An arginine projects from a helix of the target, a MerR family transcriptional regulator from Burkholderiales, offering a binder both a charged tip and a long nonpolar stem. The site around it includes neighbouring helical surface and an extended N-terminal stretch rich in valine and threonine.

Target: MTVTKTSVTVTTVLTEDTVLTVQELSTICCVEPAQVAALVGEGALDPVAGSGPDEWRFSGTALRRARQAFRLSRDFELSPAGAALALDLLDQIEQLRAQLRR

Starting minibinder, 76 residues: NNADDSGLVVHEVNAEGMSPETVEEIVRRLEELKKRLPFVLRVEGGRIRVLLDADYAEEIAREFRKIVKEVLAENQ

Predicted complex (target, then binder):
């Protein structure tokens, strides 16, 4: 019997277990790998593993943070350092707002 | 759920029952698709996976499913 089935079994895998390389993250974000590396150098993105760019691994959560950084850089013409500061401030705002939502 | 909080989506298909030629053709067509849509292609653990931004998830899933279905019909 062939394994030909008319229904294609395409599944969506939970993203919490997925890790990305620098190249993969940059491809998904439509940026150059150097732009991702710059955010790591400024502390705006934190790899979950790896000691250098060829070894870095990023969680799916890093995608959202990278998208935020690149949007801020585009919309406000921020350097990587400026984007990192903006993200840090946004983190602080969210922490304060979470305390107020009690 | 808020899986969209990360913005990352992974679609996959089980390729363990596919011939190497079938897998190669699916990959070839997915590489052509990458010229139009931003996703990452992985072939690993007997799976063909596409990793993508949630903003493209529906369009890429449709194209991925179409490619796999077409190649399976042609080769099997």

That arginine is target R67. None of these binders has been made or assayed, so all structures and outcomes are predictions. Each candidate is built from, and compared with, the best design so far, called the parent.

## Candidate 1

What follows from the binder replacements L8N and P38V?

Prediction: The modelled interface deteriorates sharply, and the parent stays. In the parent, L8 on strand 1 rests against target T15, T18, G60 and L63, while loop residue P38 meets target C30. The candidate cannot be placed reliably, so its contacts are unknown. A polar amide probably suits the leucine's niche poorly, but either replacement could be responsible.

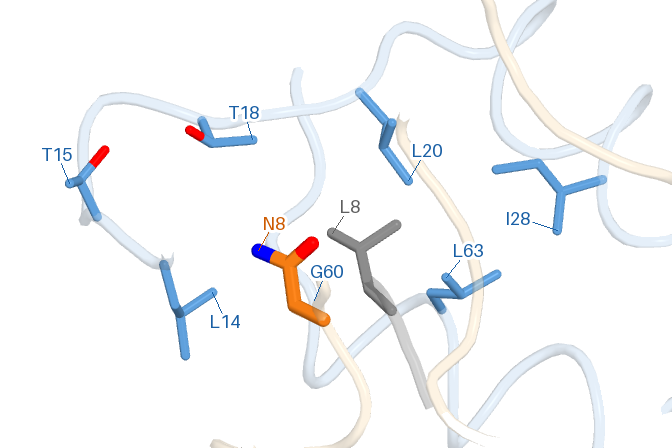
L8N near target T15, T18, G60 and L63, with the old side chain gray, the new one orange and target residues blue. Each close-up shows one of several predicted models, with close polar atoms joined by dashes; the discussion ignores those that don't recur across predictions.

## Candidate 2

How does the binder fare with H11N, R42N and Q76E?

Prediction: Predicted affinity falls, and all three are dropped. On strand 2, binder R42 forms a salt bridge with target E24 and a hydrogen bond to the backbone of target V19. The shorter, neutral asparagine does neither, which is the likeliest cause. Binder N11 keeps the hydrogen bond to target T12 but loses the packing there, while position 76 remains marginal.

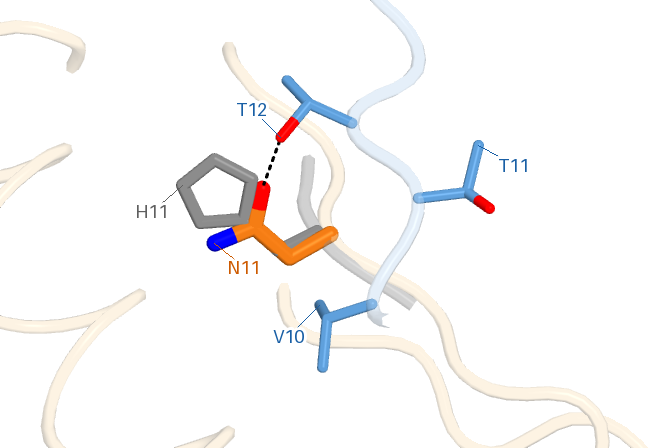
H11N beside target V10, T11 and T12.

## Candidate 3

What do V9A and R65K do together?

Prediction: The modelled interface holds level, so the parent remains. Binder position 9 only grazes the target with either side chain. On helix 2, K65 lies against target V10 as the arginine does, presumably because both have a long aliphatic stem.

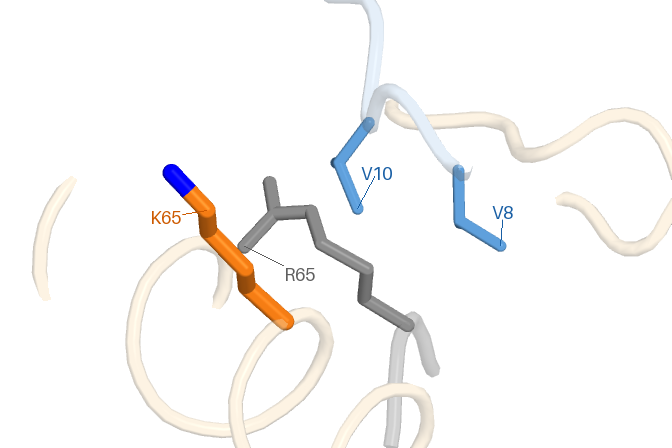
R65K with target V8 and V10.

## Candidate 4

Where do K69E and L72K, both on helix 2, take the design?

Prediction: Predicted affinity rises, making this the new parent. Binder position 69 stays against target V8 despite the charge reversal. K72 brushes target T6, S7 and V8, where the leucine has no lasting contact, and binder E12 loses its packing with target V13. These small shifts do not clearly explain the gain.

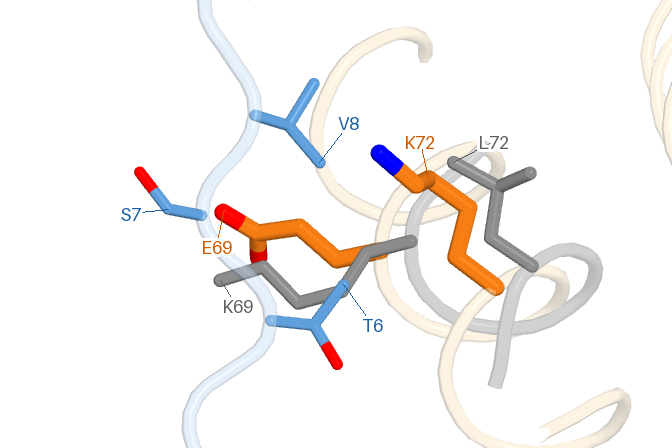
K69E and L72K alongside target T6, S7 and V8.

## Candidate 5

What is the effect of D53F with R65Q?

Prediction: The pair lowers predicted affinity and is set aside. On strand 3, F53 trades the aspartate's salt bridge to target R67 for wider packing across target I28, C29, L63 and R67. Binder Q65 adds hydrogen bonds to the backbone of target V8 and V10, while binder E69 slips off target V8. The lost charge pair may outweigh the additions, though the replacements are not separated here.

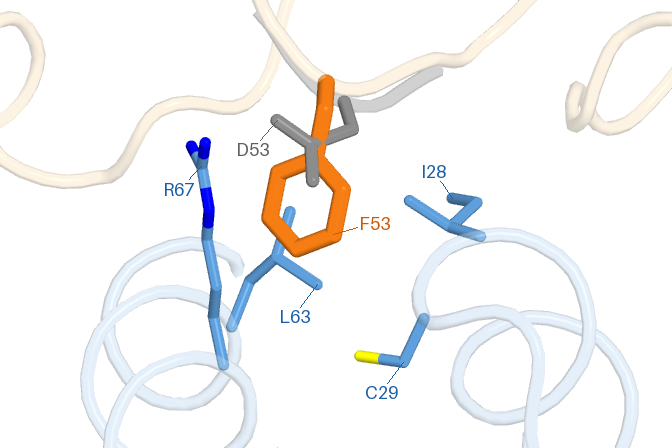
D53F among target I28, C29, L63 and R67.

## Candidate 6

How do S6N, H11L and K72V compare with the parent?

Prediction: The modelled interface improves, and all three carry forward. Binder N6 gains a backbone hydrogen bond with target R64, and V72 settles against target V8. Binder L11 still covers target V10 and T12, so the histidine's hydrogen bond to the latter appears dispensable. Nonpolar side chains plausibly suit this methyl-rich stretch, but no replacement can be credited individually.

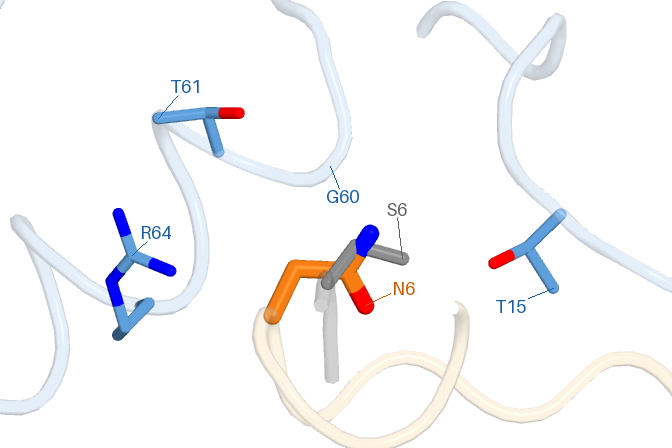
S6N near target T15, G60, T61 and R64.

## Candidate 7

What happens with N1S and L52M?

Prediction: Computed affinity goes up, and the candidate becomes the parent. The binder's first residue has no persistent partner in either form, and position 52 on strand 3 only skims target I28. The contacts leave the gain unexplained.

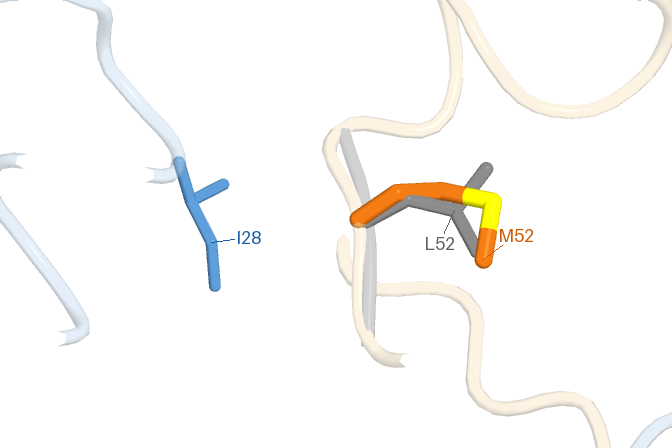
L52M beside target I28.

## Candidate 8

What does V68A do alone?

Prediction: Predicted affinity is essentially unchanged, and the parent keeps its valine. The smaller alanine on helix 2 hardly reaches target V8, but binder V13 gains contact with target V10, perhaps compensating.

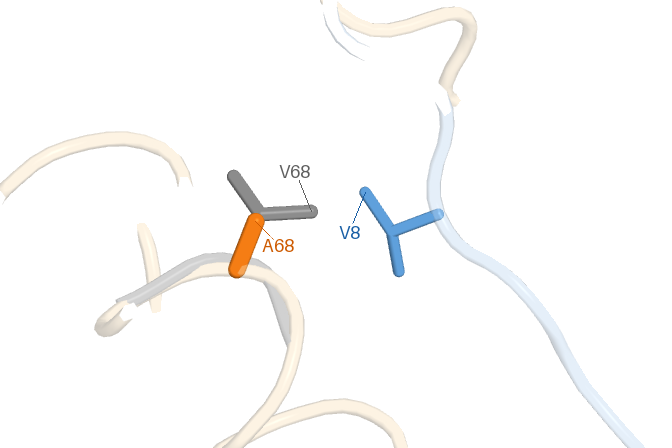
V68A facing target V8.

## Candidate 9

How does D53F fare as the only replacement?

Prediction: The modelled interface deteriorates, so D53 stays. The ring again spreads over target I28, C29, L63 and R67 at the expense of the salt bridge, and binder N6 loses its backbone bond with target R64. In this parent, the extra nonpolar contact apparently does not repay the polar losses.

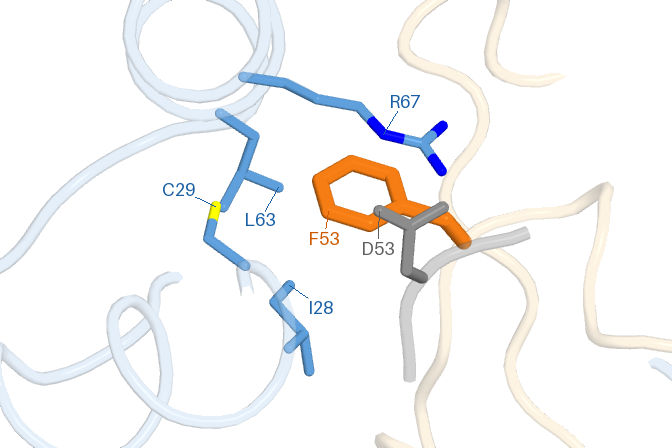
D53F with target I28, C29, L63 and R67.

## Candidate 10

What comes of E25S on helix 1?

Prediction: Expected affinity stays about the same, and the replacement is not kept. Neither glutamate nor serine engages the target steadily from this position.

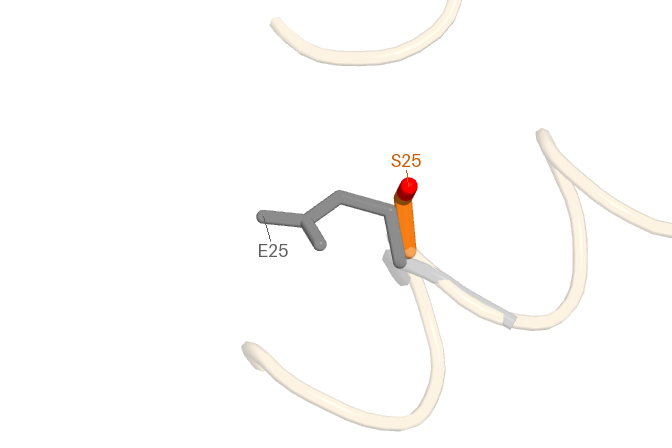
E25S, with no target residue close enough to draw.

## Candidate 11

What results from combining L41I, D53F and V68A?

Prediction: Together they raise predicted affinity and give a new parent. Binder F53 covers the same patch as before, while I41 on strand 2 makes no stable target contact. Binder A68 now sits against target V8, binder V13 meets target V10, and binder E69 gains packing with target S7 and a hydrogen bond to the backbone of target V8. Binder D5 and N6 lose their backbone bonds with target R64.

In the same parent, D53F alone is unfavorable and V68A alone is neutral. I41 may adjust the binder's internal packing, or the other two may cooperate, but no candidate separates these possibilities. A replacement's result on its own need not foretell the result of a combination.

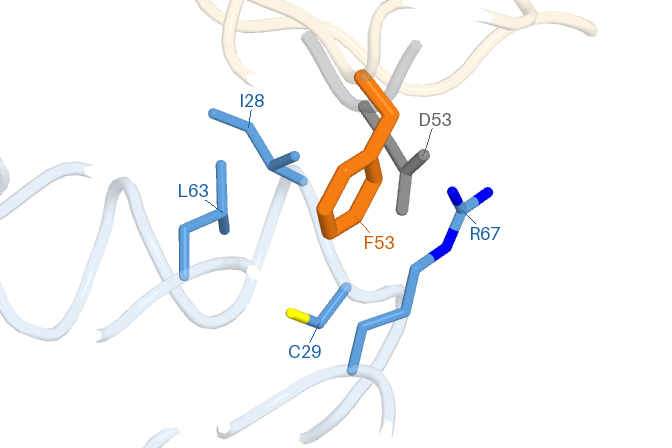
D53F against target I28, C29, L63 and R67.

## Candidate 12

How does the design respond to K66R?

Prediction: The modelled interface is much as before, and the parent stands. This helix 2 position keeps its positive charge and has no regular target partner either way.

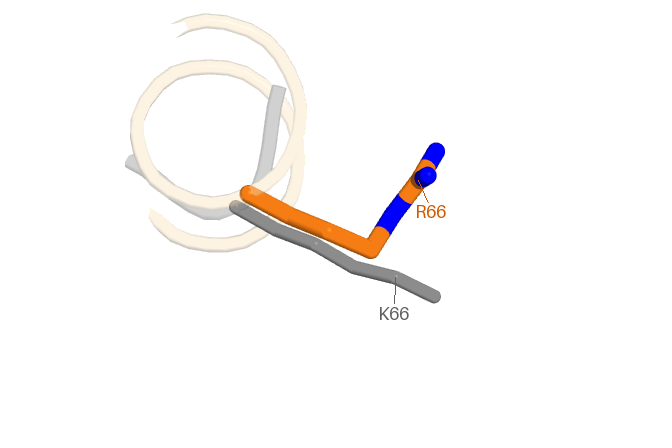
K66R, with no target residue within drawing range.

## Candidate 13

What is the result of A3P in the N-terminal loop?

Prediction: Predicted affinity holds steady, so A3 is retained. Neither residue keeps hold of the target. A new contact elsewhere, between binder A73 and target T6, brings no evident benefit.

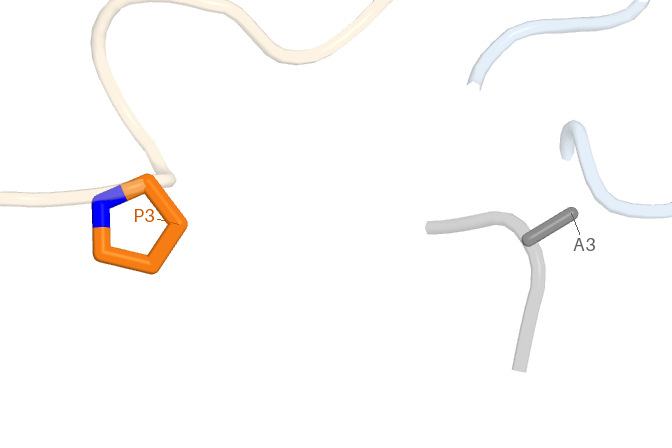
A3P, with the old binder laid onto the new pose and no target residue near enough to show.

## Candidate 14

What do two tyrosines, P38Y and A61Y, bring?

Prediction: Computed affinity drops, and neither is kept. Binder Y38 meets target C30 as the proline does, Y61 makes fuller contact with target V10, and binder E69 loses target T6. The contacts offer no clear cause. Losing proline's rigidity or accommodating bulky rings may carry a cost.

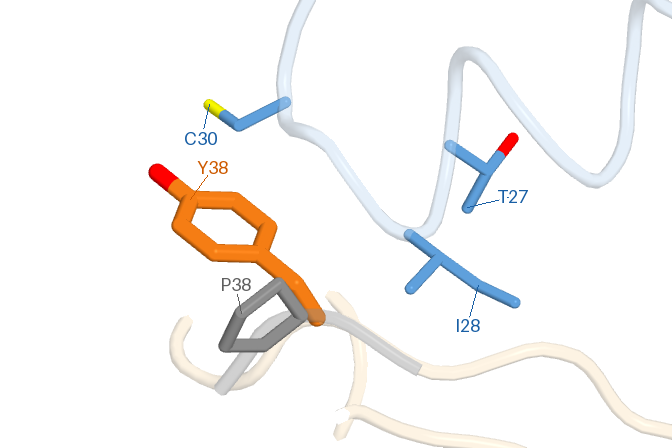
P38Y near target T27, I28 and C30.

## Candidate 15

What does lengthening an acidic side chain through D5E do?

Prediction: The modelled interface improves, and E5 joins the parent. Where the aspartate has no lasting contact, the glutamate forms a salt bridge with target R71 and a backbone hydrogen bond to target R67. Binder N6 also gains a hydrogen bond to target R67. The extra methylene probably brings the carboxylate within reach of this basic surface.

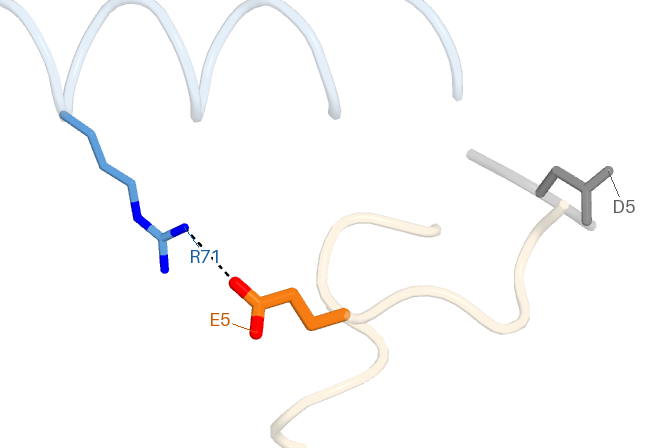
D5E with target R71, the old binder laid onto the new pose.

## Candidate 16

How do N2G, L11P and M52I turn out?

Prediction: Predicted affinity falls steeply, leaving the parent in place. Binder P11 gives up the leucine's packing with target V10 and T12, and positions 2 and 52 lose their faint contacts. The salt bridge from binder E5 to target R71 also disappears. Proline is the main suspect, though it is not isolated: it fits strands poorly and sits between binder V10 and E12, whose backbones pair with the target.

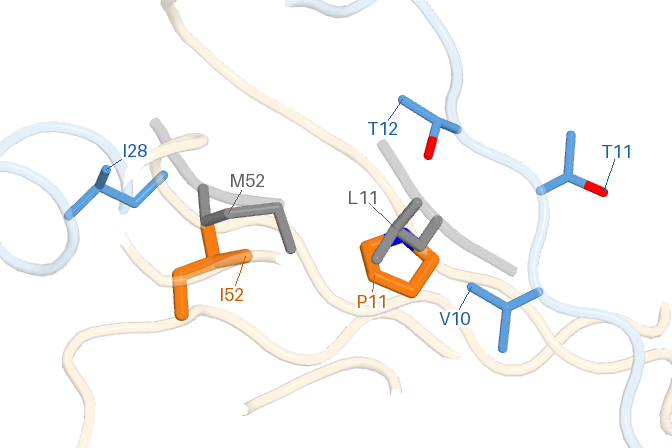
L11P and M52I with target V10, T11, T12 and I28.

## Candidate 17

What follows from F53I?

Prediction: With isoleucine the modelled interface deteriorates, so F53 stays. Binder I53 still touches target I28, L63 and R67 but misses C29. The links from binder E5 to target R71 and from binder N6 to target R67 are lost too. Being nonpolar seems insufficient here, and the ring's reach and shape probably matter.

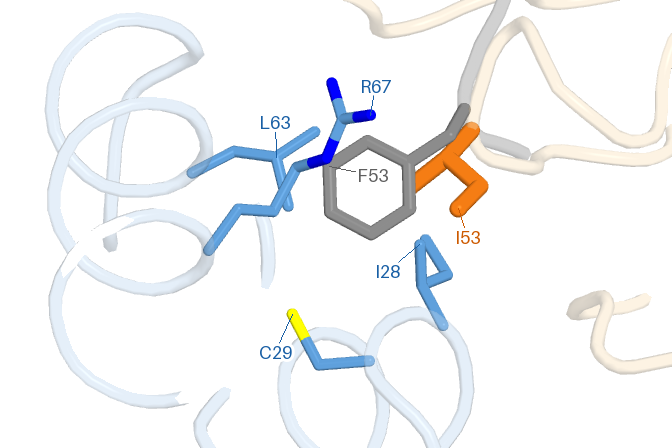
F53I among target I28, C29, L63 and R67.

## What the target wants

The best design is candidate 15, whose modelled interface is confidently placed and far better than the starting one. It carries N1S, D5E, S6N, H11L, L41I, L52M, D53F, V68A, K69E and L72V.

Final sequence: SNADENGLVVLEVNAEGMSPETVEEIVRRLEELKKRLPFVIRVEGGRIRVLMFADYAEEIAREFRKIAEEVVAENQ

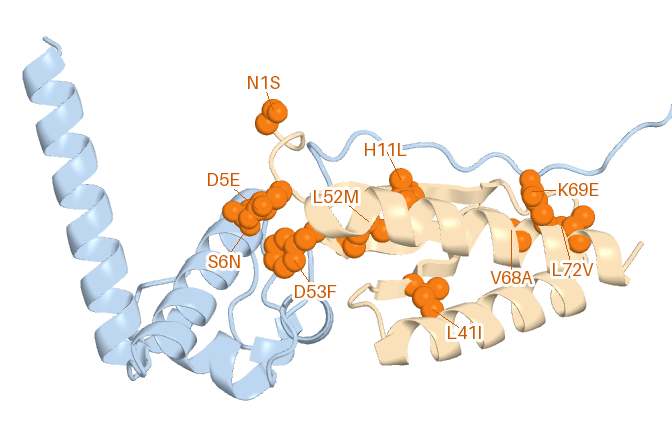
The whole final complex, with the target pale blue, the binder pale orange and side chains that differ from the start as orange spheres.

The predictions favor a regular first strand, with binder V10 and E12 pairing backbone to backbone with target V13 and T11, and leucines at binder positions 8 and 11. Helix 2 covers the target's N-terminal stretch with the nonpolar parts of binder F64, R65, A68, E69 and V72.

On the target's helical surface, they favor matched charges: binder R42 for target E24, and acidic binder D4, E5 and D55 for target R64, R71 and R67, respectively. Binder P38, V40 and F53 supply nonpolar packing around target I28, C29 and C30, although F53 comes out ahead of aspartate only alongside I41 and A68.

The predictions disfavor shrinking F53 to isoleucine. Less certainly, because these replacements come in groups, they also argue against proline in strand 1, asparagine at binder position 8 or 42, and tyrosines at 38 and 61 together.